Interviewer: The target is an S1 motif domain-containing protein from Actinomycetes.

Target sequence: MSTWDEFVAGHAVGDVVTARVEKVVPFGALLTVDAGFPGLLPGAGALEVGTHVPVRIAEFDADAQRMRFATA

Starting binder sequence: MKKKKLKKLKKFSYKQLGILFKKAKEIAKENDEDGFYSEEEYEVMVKQFEEYAKVKAKEGDEPSDDDIEDIVTFMDFMFGDVLDEIL

Backbone model:
């Protein structure tokens, strides 16, 4: 059984979730949700690695088990 | 498959990566009928990368393997499989 299937079943596009900032680059940030799955927040400003921030789920990619995020 | 994209991109300068990012945005924008990102949001992302790439190129910097990996990861997330069409 995959925790991805359980995570997706419990969420929908448009949901606001808390994610941990893993890496910041000039055009966005890579974050992970508590379940351990990654997502990208494009255009992120002054975020700090290691902080938890609210993000909106914009899309699920089941093949890669990842998400696209938007600003909450 | 990510490793194959990384090998192809390792020879790219920051200037070439900027051109690639802009092209990928145009293709994704043509296909983005869901509207999750506005035209303004797409333009901001491209502008931010172009400014970053200009600064790095002016400094004479070349992207590291880690930089290329980050850029590919963001482009795949932002634009989907558009890199397969370009590369």
């Amino acid at each position: 059984m995959s925790t991805w299937d359980e995570f997706v079943a419990g969420h929908a596009v448009g949901d606001v979730v808390t994610a941990r900032v893993e890496k910041v680059v000039p055009f966005g940030a890579l974050l992970t949700v508590d379940a351990g799955f990654p997502g990208l927040l494009p255009g992120a400003g002054a975020l700090e690695v290691g902080t938890h921030v609210p993000v909106r789920i914009a899309e699920f990619d089941a093949d890669a088990q990842r998400m696209r995020f938007a600003t909450a | 498959m990510k490793k194959k994209k990384l090998k192809k991109l390792k020879k790219f300068s920051y200037k070439q990566l900027g051109i690639l990012f802009k092209k990928a945005k145009e293709i994704a924008k043509e296909n983005d009928e869901d509207g999750f990102y506005s035209e303004e949001e797409y333009e901001v992302m491209v502008k931010q990368f172009e400014e970053y790439a200009k600064v790095k190129a002016k400094e004479g910097d070349e992207p590291s393997d880690d930089d290329i990996e980050d850029i590919v990861t963001f482009m795949d997330f932002m634009f989907g499989d558009v890199l397969d069409e370009i590369l």

Designer: Every structure and every effect on binding discussed here is a computed prediction, not a measurement.

Interviewer: What does the binder mutation Phe74Ala do?

Designer: Phe74, in helix 4, lies against the target's Val25, Phe27, Gly28, Ala29 and Leu40. With alanine, the modelled interface improves, and this design becomes the current lead. Ala74 touches target Val25, Phe27 and Leu30. Binder Asp76 loses a backbone hydrogen bond, but Met45, Gln48 and Phe49 in helix 3 gain contacts. The large ring probably kept the rest of the binder from settling onto the target.

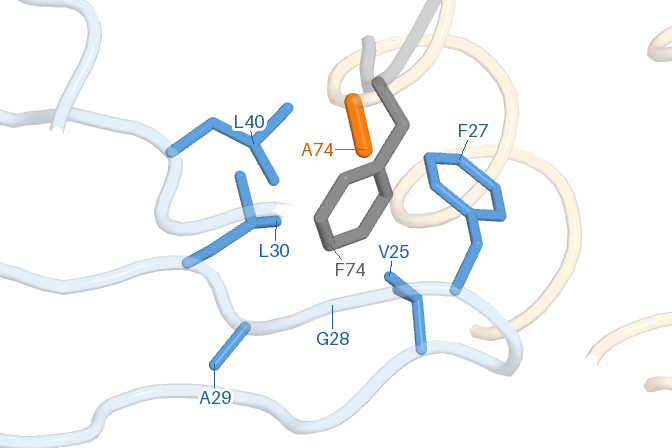
Phe74Ala beside target Val25, Phe27, Leu30 and Leu40, with the old side chain gray, the new one orange and target residues blue. In every panel, a dashed line is a polar contact in that particular model; only those that persist from model to model count as bonds in the text.

Interviewer: What about Tyr52Phe, Thr73Glu and Met78Val together?

Designer: Tyr52, in helix 3, rests on target Pro26. In helix 4, Thr73 has no stable partner, while Met78 touches target Phe27 and Leu40 and has a backbone hydrogen bond to Arg68. The modelled interface improves, so all three are kept. Phe52 stays on Pro26, Val78 retains only Leu40, and Glu73 meets target Leu30 and forms a salt bridge with Lys23. That charge pairing is a plausible reason, though its share cannot be separated out.

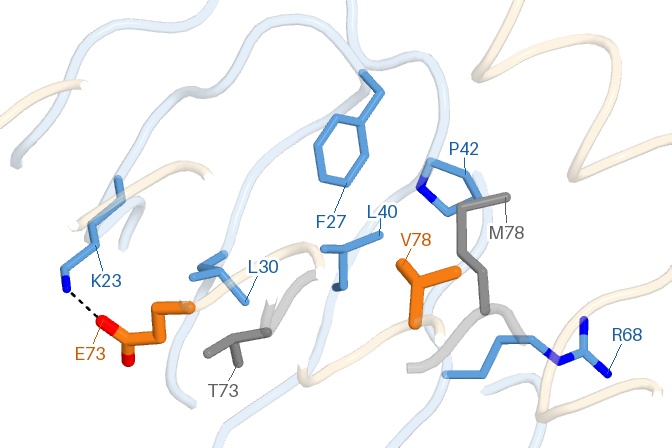
Met78Val and Thr73Glu with target Lys23, Phe27, Leu30, Leu40 and Arg68.

Interviewer: And Tyr14Phe with Phe52Tyr?

Designer: Tyr14, in helix 2, and Phe52 both touch target Pro26. The result is essentially level with the current lead, which stays. Phe14 loses the proline and Tyr52 keeps it, suggesting that either aromatic ring can serve at 52.

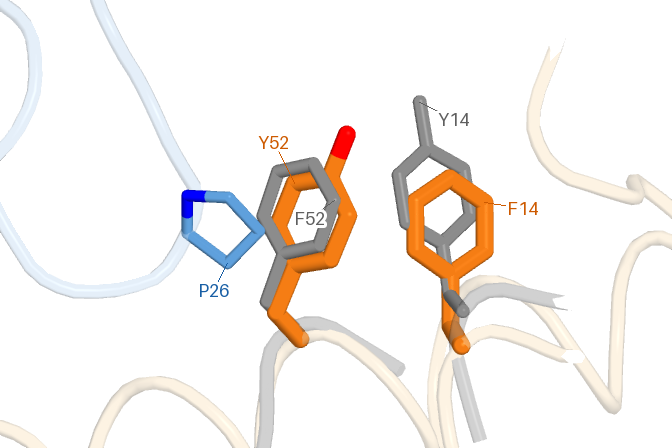
Phe52Tyr and Tyr14Phe around target Pro26.

Interviewer: How does Val78Ile fare?

Designer: Val78 sits against target Leu40. The modelled interface hardly changes, and valine is retained. Isoleucine reaches target Phe27 as well, but an added contact need not bring an added benefit.

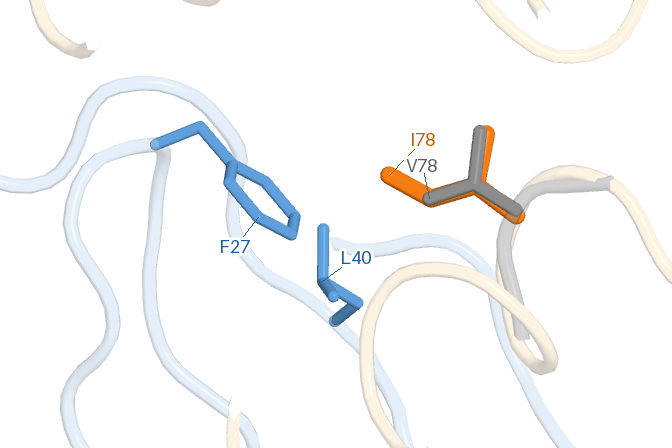
Val78Ile with target Phe27 and Leu40.

Interviewer: What comes of Tyr37Phe and Ile71Tyr?

Designer: Tyr37, in the loop before helix 3, contacts target Leu40, Pro42 and Arg68, and Ile71, in helix 4, covers target Val25 and Pro26. This pair improves the modelled interface and joins the current lead. Phe37 keeps the same partners, Tyr71 shifts to target Phe27, and binder Gln48 loses its hydrogen bond to the Pro26 backbone. Shedding a hydroxyl may suit the greasy surroundings of 37, but either mutation could be responsible.

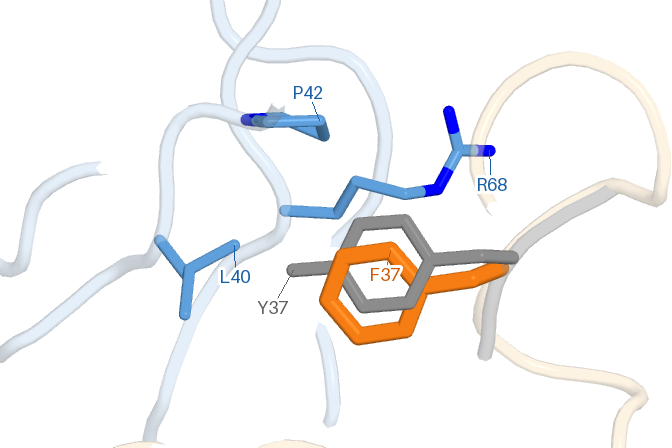
Tyr37Phe with target Leu40, Pro42 and Arg68.

Interviewer: What happens with the charge reversal Glu39Lys?

Designer: Glu39, in helix 3, makes no lasting contact with the target. The modelled interface is about the same, so the mutation is dropped. Lysine finds no partner either, which probably explains the indifference.

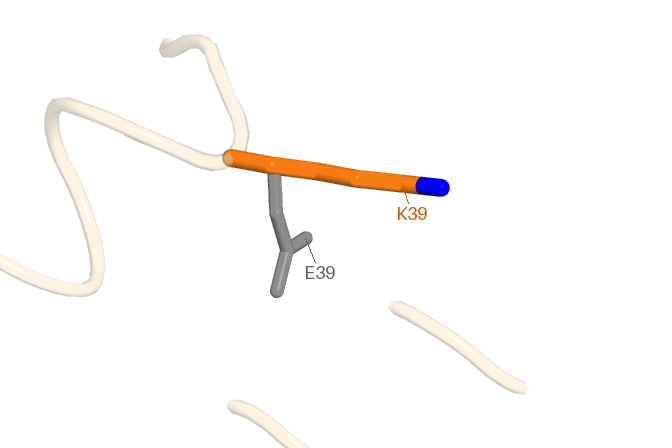
Glu39Lys, with no target residue near enough to show.

Interviewer: And Asp66Lys?

Designer: Asp66, in helix 4, also lacks a regular partner. The modelled interface holds steady, and the current lead stands. Lys66 does not engage the target, so charge here seems to matter little.

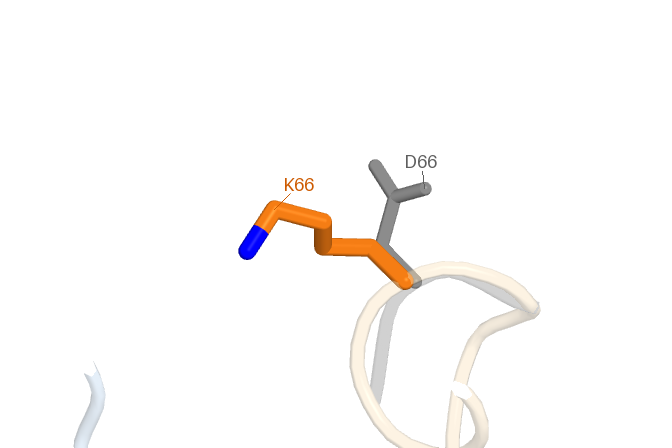
Asp66Lys, with no target residue within drawing range.

Interviewer: How about Tyr14Trp, Phe21Leu, Phe36Arg and Met45Gln?

Designer: Tyr14 touches target Pro26, Phe21 in helix 2 touches Phe27, and Met45 spans Phe27 and Pro42. Phe36, in the loop, lies across target Glu59, Phe60, Asp61, Arg66, Met67 and Arg68, with a backbone hydrogen bond to Arg68. The modelled interface deteriorates sharply, and none is kept.

Leu21 still reaches Phe27, but Gln45 loses it and Trp14 leaves Pro26. Arg36 keeps the hydrogen bond and forms a salt bridge with Glu59, yet gives up most of the ring's packing and brings positive charge near Arg68. Lost hydrophobic contact and repulsion may both contribute.

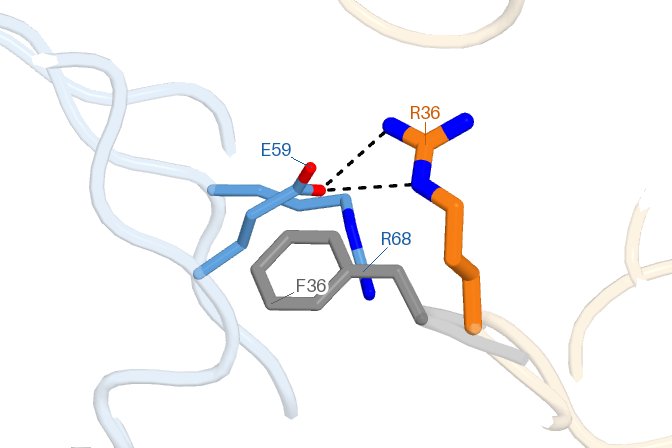
Phe36Arg with target Glu59 and Arg68, the old binder overlaid on the new pose.

Interviewer: What do Asp34Lys, Ser38Thr and Tyr71Ile do?

Designer: The loop residues Asp34 and Ser38 have no consistent target contact, while Tyr71 leans on target Phe27. There is no appreciable change, so the current lead remains. Lys34 stays unengaged and Thr38 grazes target Arg68. Ile71 returns to Val25 and Pro26, and binder Gln48 regains its hydrogen bond to Pro26. The two arrangements at 71 may be roughly equivalent.

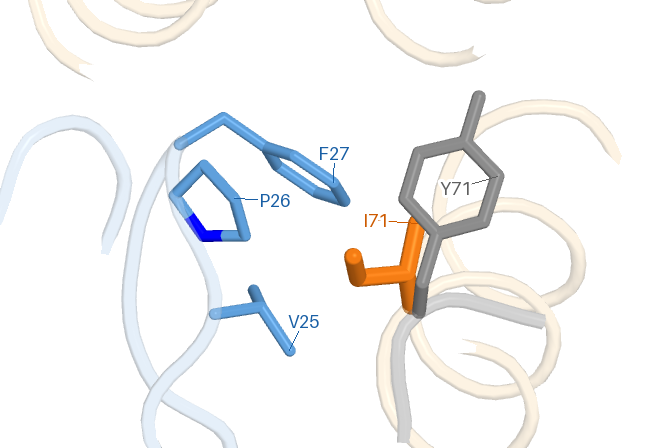
Tyr71Ile with target Val25, Pro26 and Phe27.

Interviewer: And Gln48Gly with Phe49Trp?

Designer: In helix 3, Gln48 contacts target Gly43, and Phe49 rests on target Pro26 and Phe27. Here the modelled interface deteriorates, and both are discarded. Gly48 only brushes Pro26. Trp49 keeps both partners, but binder Tyr14 loses Pro26 and Tyr71 moves from Phe27 to Val25 and Pro26. The larger ring may displace its neighbours, and glycine may loosen the helix.

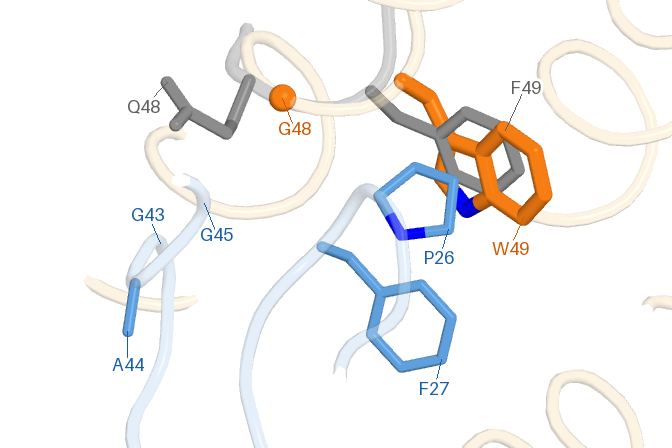
Phe49Trp and Gln48Gly with target Pro26, Phe27, Gly43 and Ala44.

Interviewer: What about Phe36Ile, Phe52Met, Asp70Trp and Ala74Gln?

Designer: Phe36 covers the target's patch around Glu59 and Arg68, Phe52 touches Pro26, Asp70 in helix 4 forms a salt bridge with Lys23, and Ala74 nestles against Val25, Phe27 and Leu30. The modelled interface deteriorates severely, so the current lead is unchanged. The binder can no longer be placed reliably, leaving no new contacts to interpret. Losing two rings and a salt bridge while enlarging position 74 could all play a part.

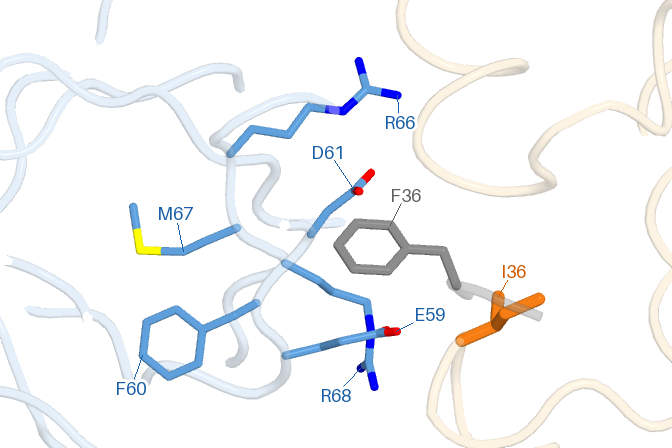
Phe36Ile with target Glu59, Phe60, Asp61, Arg66, Met67 and Arg68.

Interviewer: How do Phe36Val and Glu41Tyr turn out?

Designer: Phe36 holds that same patch, and Glu41, in helix 3, touches target Pro42 and forms a salt bridge with Arg68. The modelled interface deteriorates, and the pair is set aside. Val36 has no persistent contact, and binder Phe37 loses Pro42. Tyr41 keeps its neighbours but trades the salt bridge for a hydrogen bond to the backbone of target Phe69. Valine looks too short to replace the ring, though the lost charge may matter too.

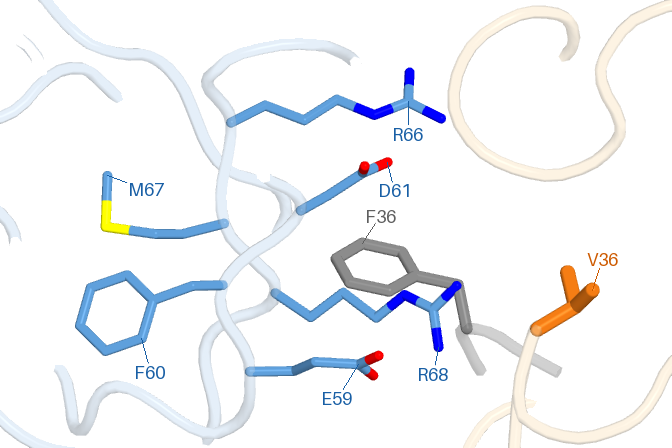
Phe36Val with target Glu59, Phe60, Asp61, Arg66, Met67 and Arg68.

Interviewer: What follows from Met1Ser, Lys3Glu, Asp66Lys and Tyr71Ile?

Designer: Met1 at the chain's start, Lys3 in helix 1 and Asp66 have no stable target contacts, and Tyr71 touches target Phe27. The modelled interface improves, making this the current lead. Ile71 covers Val25 and Pro26, binder Gln48 again hydrogen bonds to Pro26, and the other three remain unengaged. The contacts do not explain the gain, since Asp66Lys and Tyr71Ile each appeared in an earlier design that made no difference.

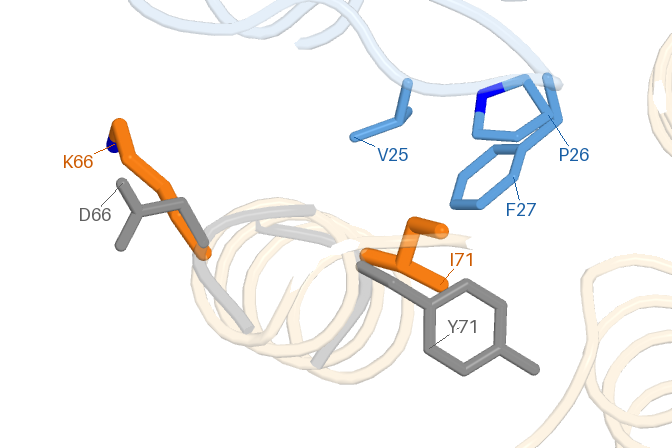
Tyr71Ile and Asp66Lys, with target Val25, Pro26 and Phe27.

Interviewer: And Met45Ala with Asp70Trp?

Designer: Met45 spans target Phe27 and Pro42, and Asp70 pairs with target Lys23. A large deterioration of the modelled interface follows, and neither is carried forward. Ala45 only skims Phe27. Trp70 lies against target Glu22, Lys23 and Leu30, while binder Asp67 picks up a salt bridge to Lys23. Binder Tyr14 and Phe36 also lose contacts. A gap at 45 and bulk at 70 may together unseat the binder.

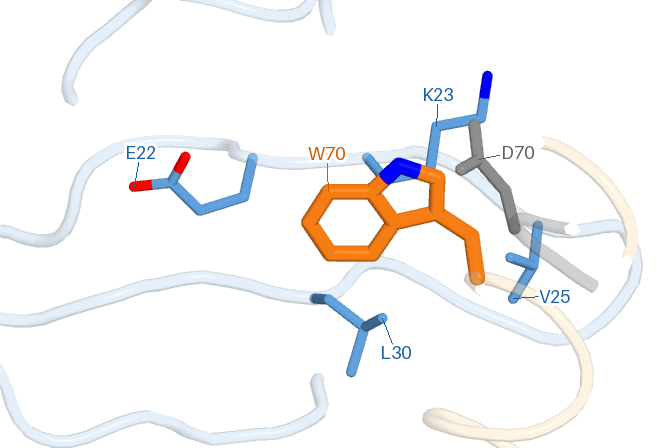
Asp70Trp with target Glu22, Lys23, Val25 and Leu30.

Interviewer: What do Glu73Pro, Ala74Val and Met75Trp do?

Designer: All are in helix 4. Glu73 touches target Leu30 and pairs with Lys23, Ala74 meets Val25, Phe27 and Leu30, and Met75 touches Phe27. The modelled interface deteriorates markedly, so the current lead stays. Pro73 still touches Lys23 but cannot form the salt bridge, both it and Val74 lose Leu30, and Trp75 remains on Phe27. Binder Gln48 loses hydrogen bonds to the backbone of target Pro26 and Ala44. Proline probably distorts the helix, and its bulkier neighbours may push it away from the target.

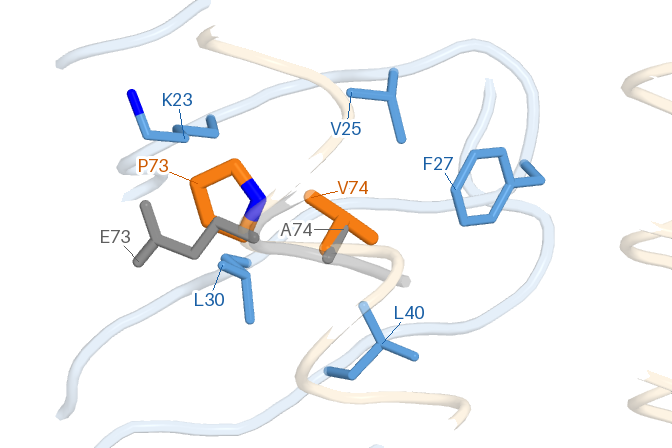
Ala74Val and Glu73Pro with target Lys23, Val25, Phe27, Leu30 and Leu40.

Interviewer: How about Ser38Thr with Val46Ala?

Designer: Neither Ser38 nor Val46, in helix 3, has a regular target partner. The modelled interface improves, and both enter the current lead. Thr38 grazes target Arg68, Ala46 remains out of contact, and binder Phe36 gains contact with target Phe60. A subtle repositioning of the loop is possible, but the contacts leave the cause unclear.

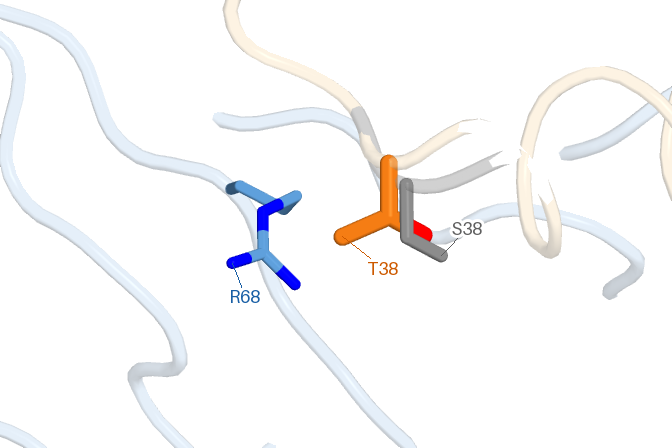
Ser38Thr beside target Arg68.

Interviewer: Which design is best overall?

Designer: That last one, with a confidently predicted interface that is far better than the starting one. It carries Met1Ser, Lys3Glu, Tyr37Phe, Ser38Thr, Val46Ala, Tyr52Phe, Asp66Lys, Thr73Glu, Phe74Ala and Met78Val.

Its sequence is: SKEKKLKKLKKFSYKQLGILFKKAKEIAKENDEDGFFTEEEYEVMAKQFEEFAKVKAKEGDEPSDKDIEDIVEAMDFVFGDVLDEIL

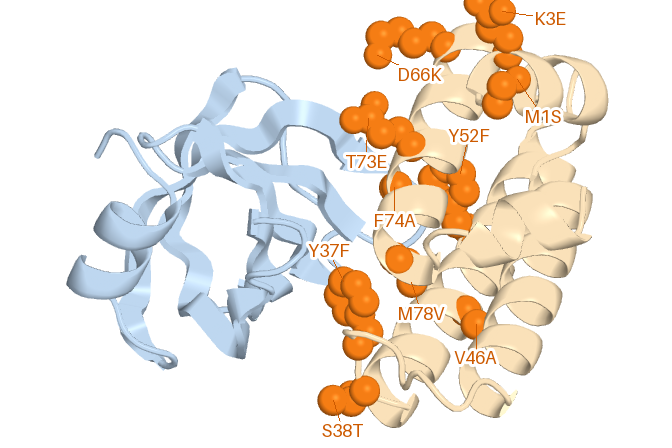
The final complex, with the target pale blue, the binder pale orange and side chains that differ from the start as orange spheres.

Interviewer: What does this target want from a binder?

Designer: The predictions favor hydrophobic cover for the target's Val25, Pro26 and Phe27, supplied by binder Tyr14, Phe21, Met45, Phe49, Phe52, Ile71 and Met75, with Gln48 hydrogen bonding to the target backbone. Among these, the clearest lesson is a small residue at 74, where alanine alone outdoes phenylalanine. Binder Phe77 and Val78 extend the cover over target Leu40, and isoleucine serves equally well at 78.

They also favor aromatic rings at binder 36 and 37, around target Arg68, and acidic side chains facing the target's positive charges: Asp70 and Glu73 for Lys23, and Glu41 for Arg68. Charge at binder 39 or 66 makes little difference by itself.

The predictions argue against replacing Phe36, shortening Met45 or making it polar, removing those acids, adding bulk at 49, 70, 74 or 75, and placing glycine or proline in the contacting helices. Apart from the ring at 74, these warnings come from combined mutations, so the blame for any single one remains uncertain.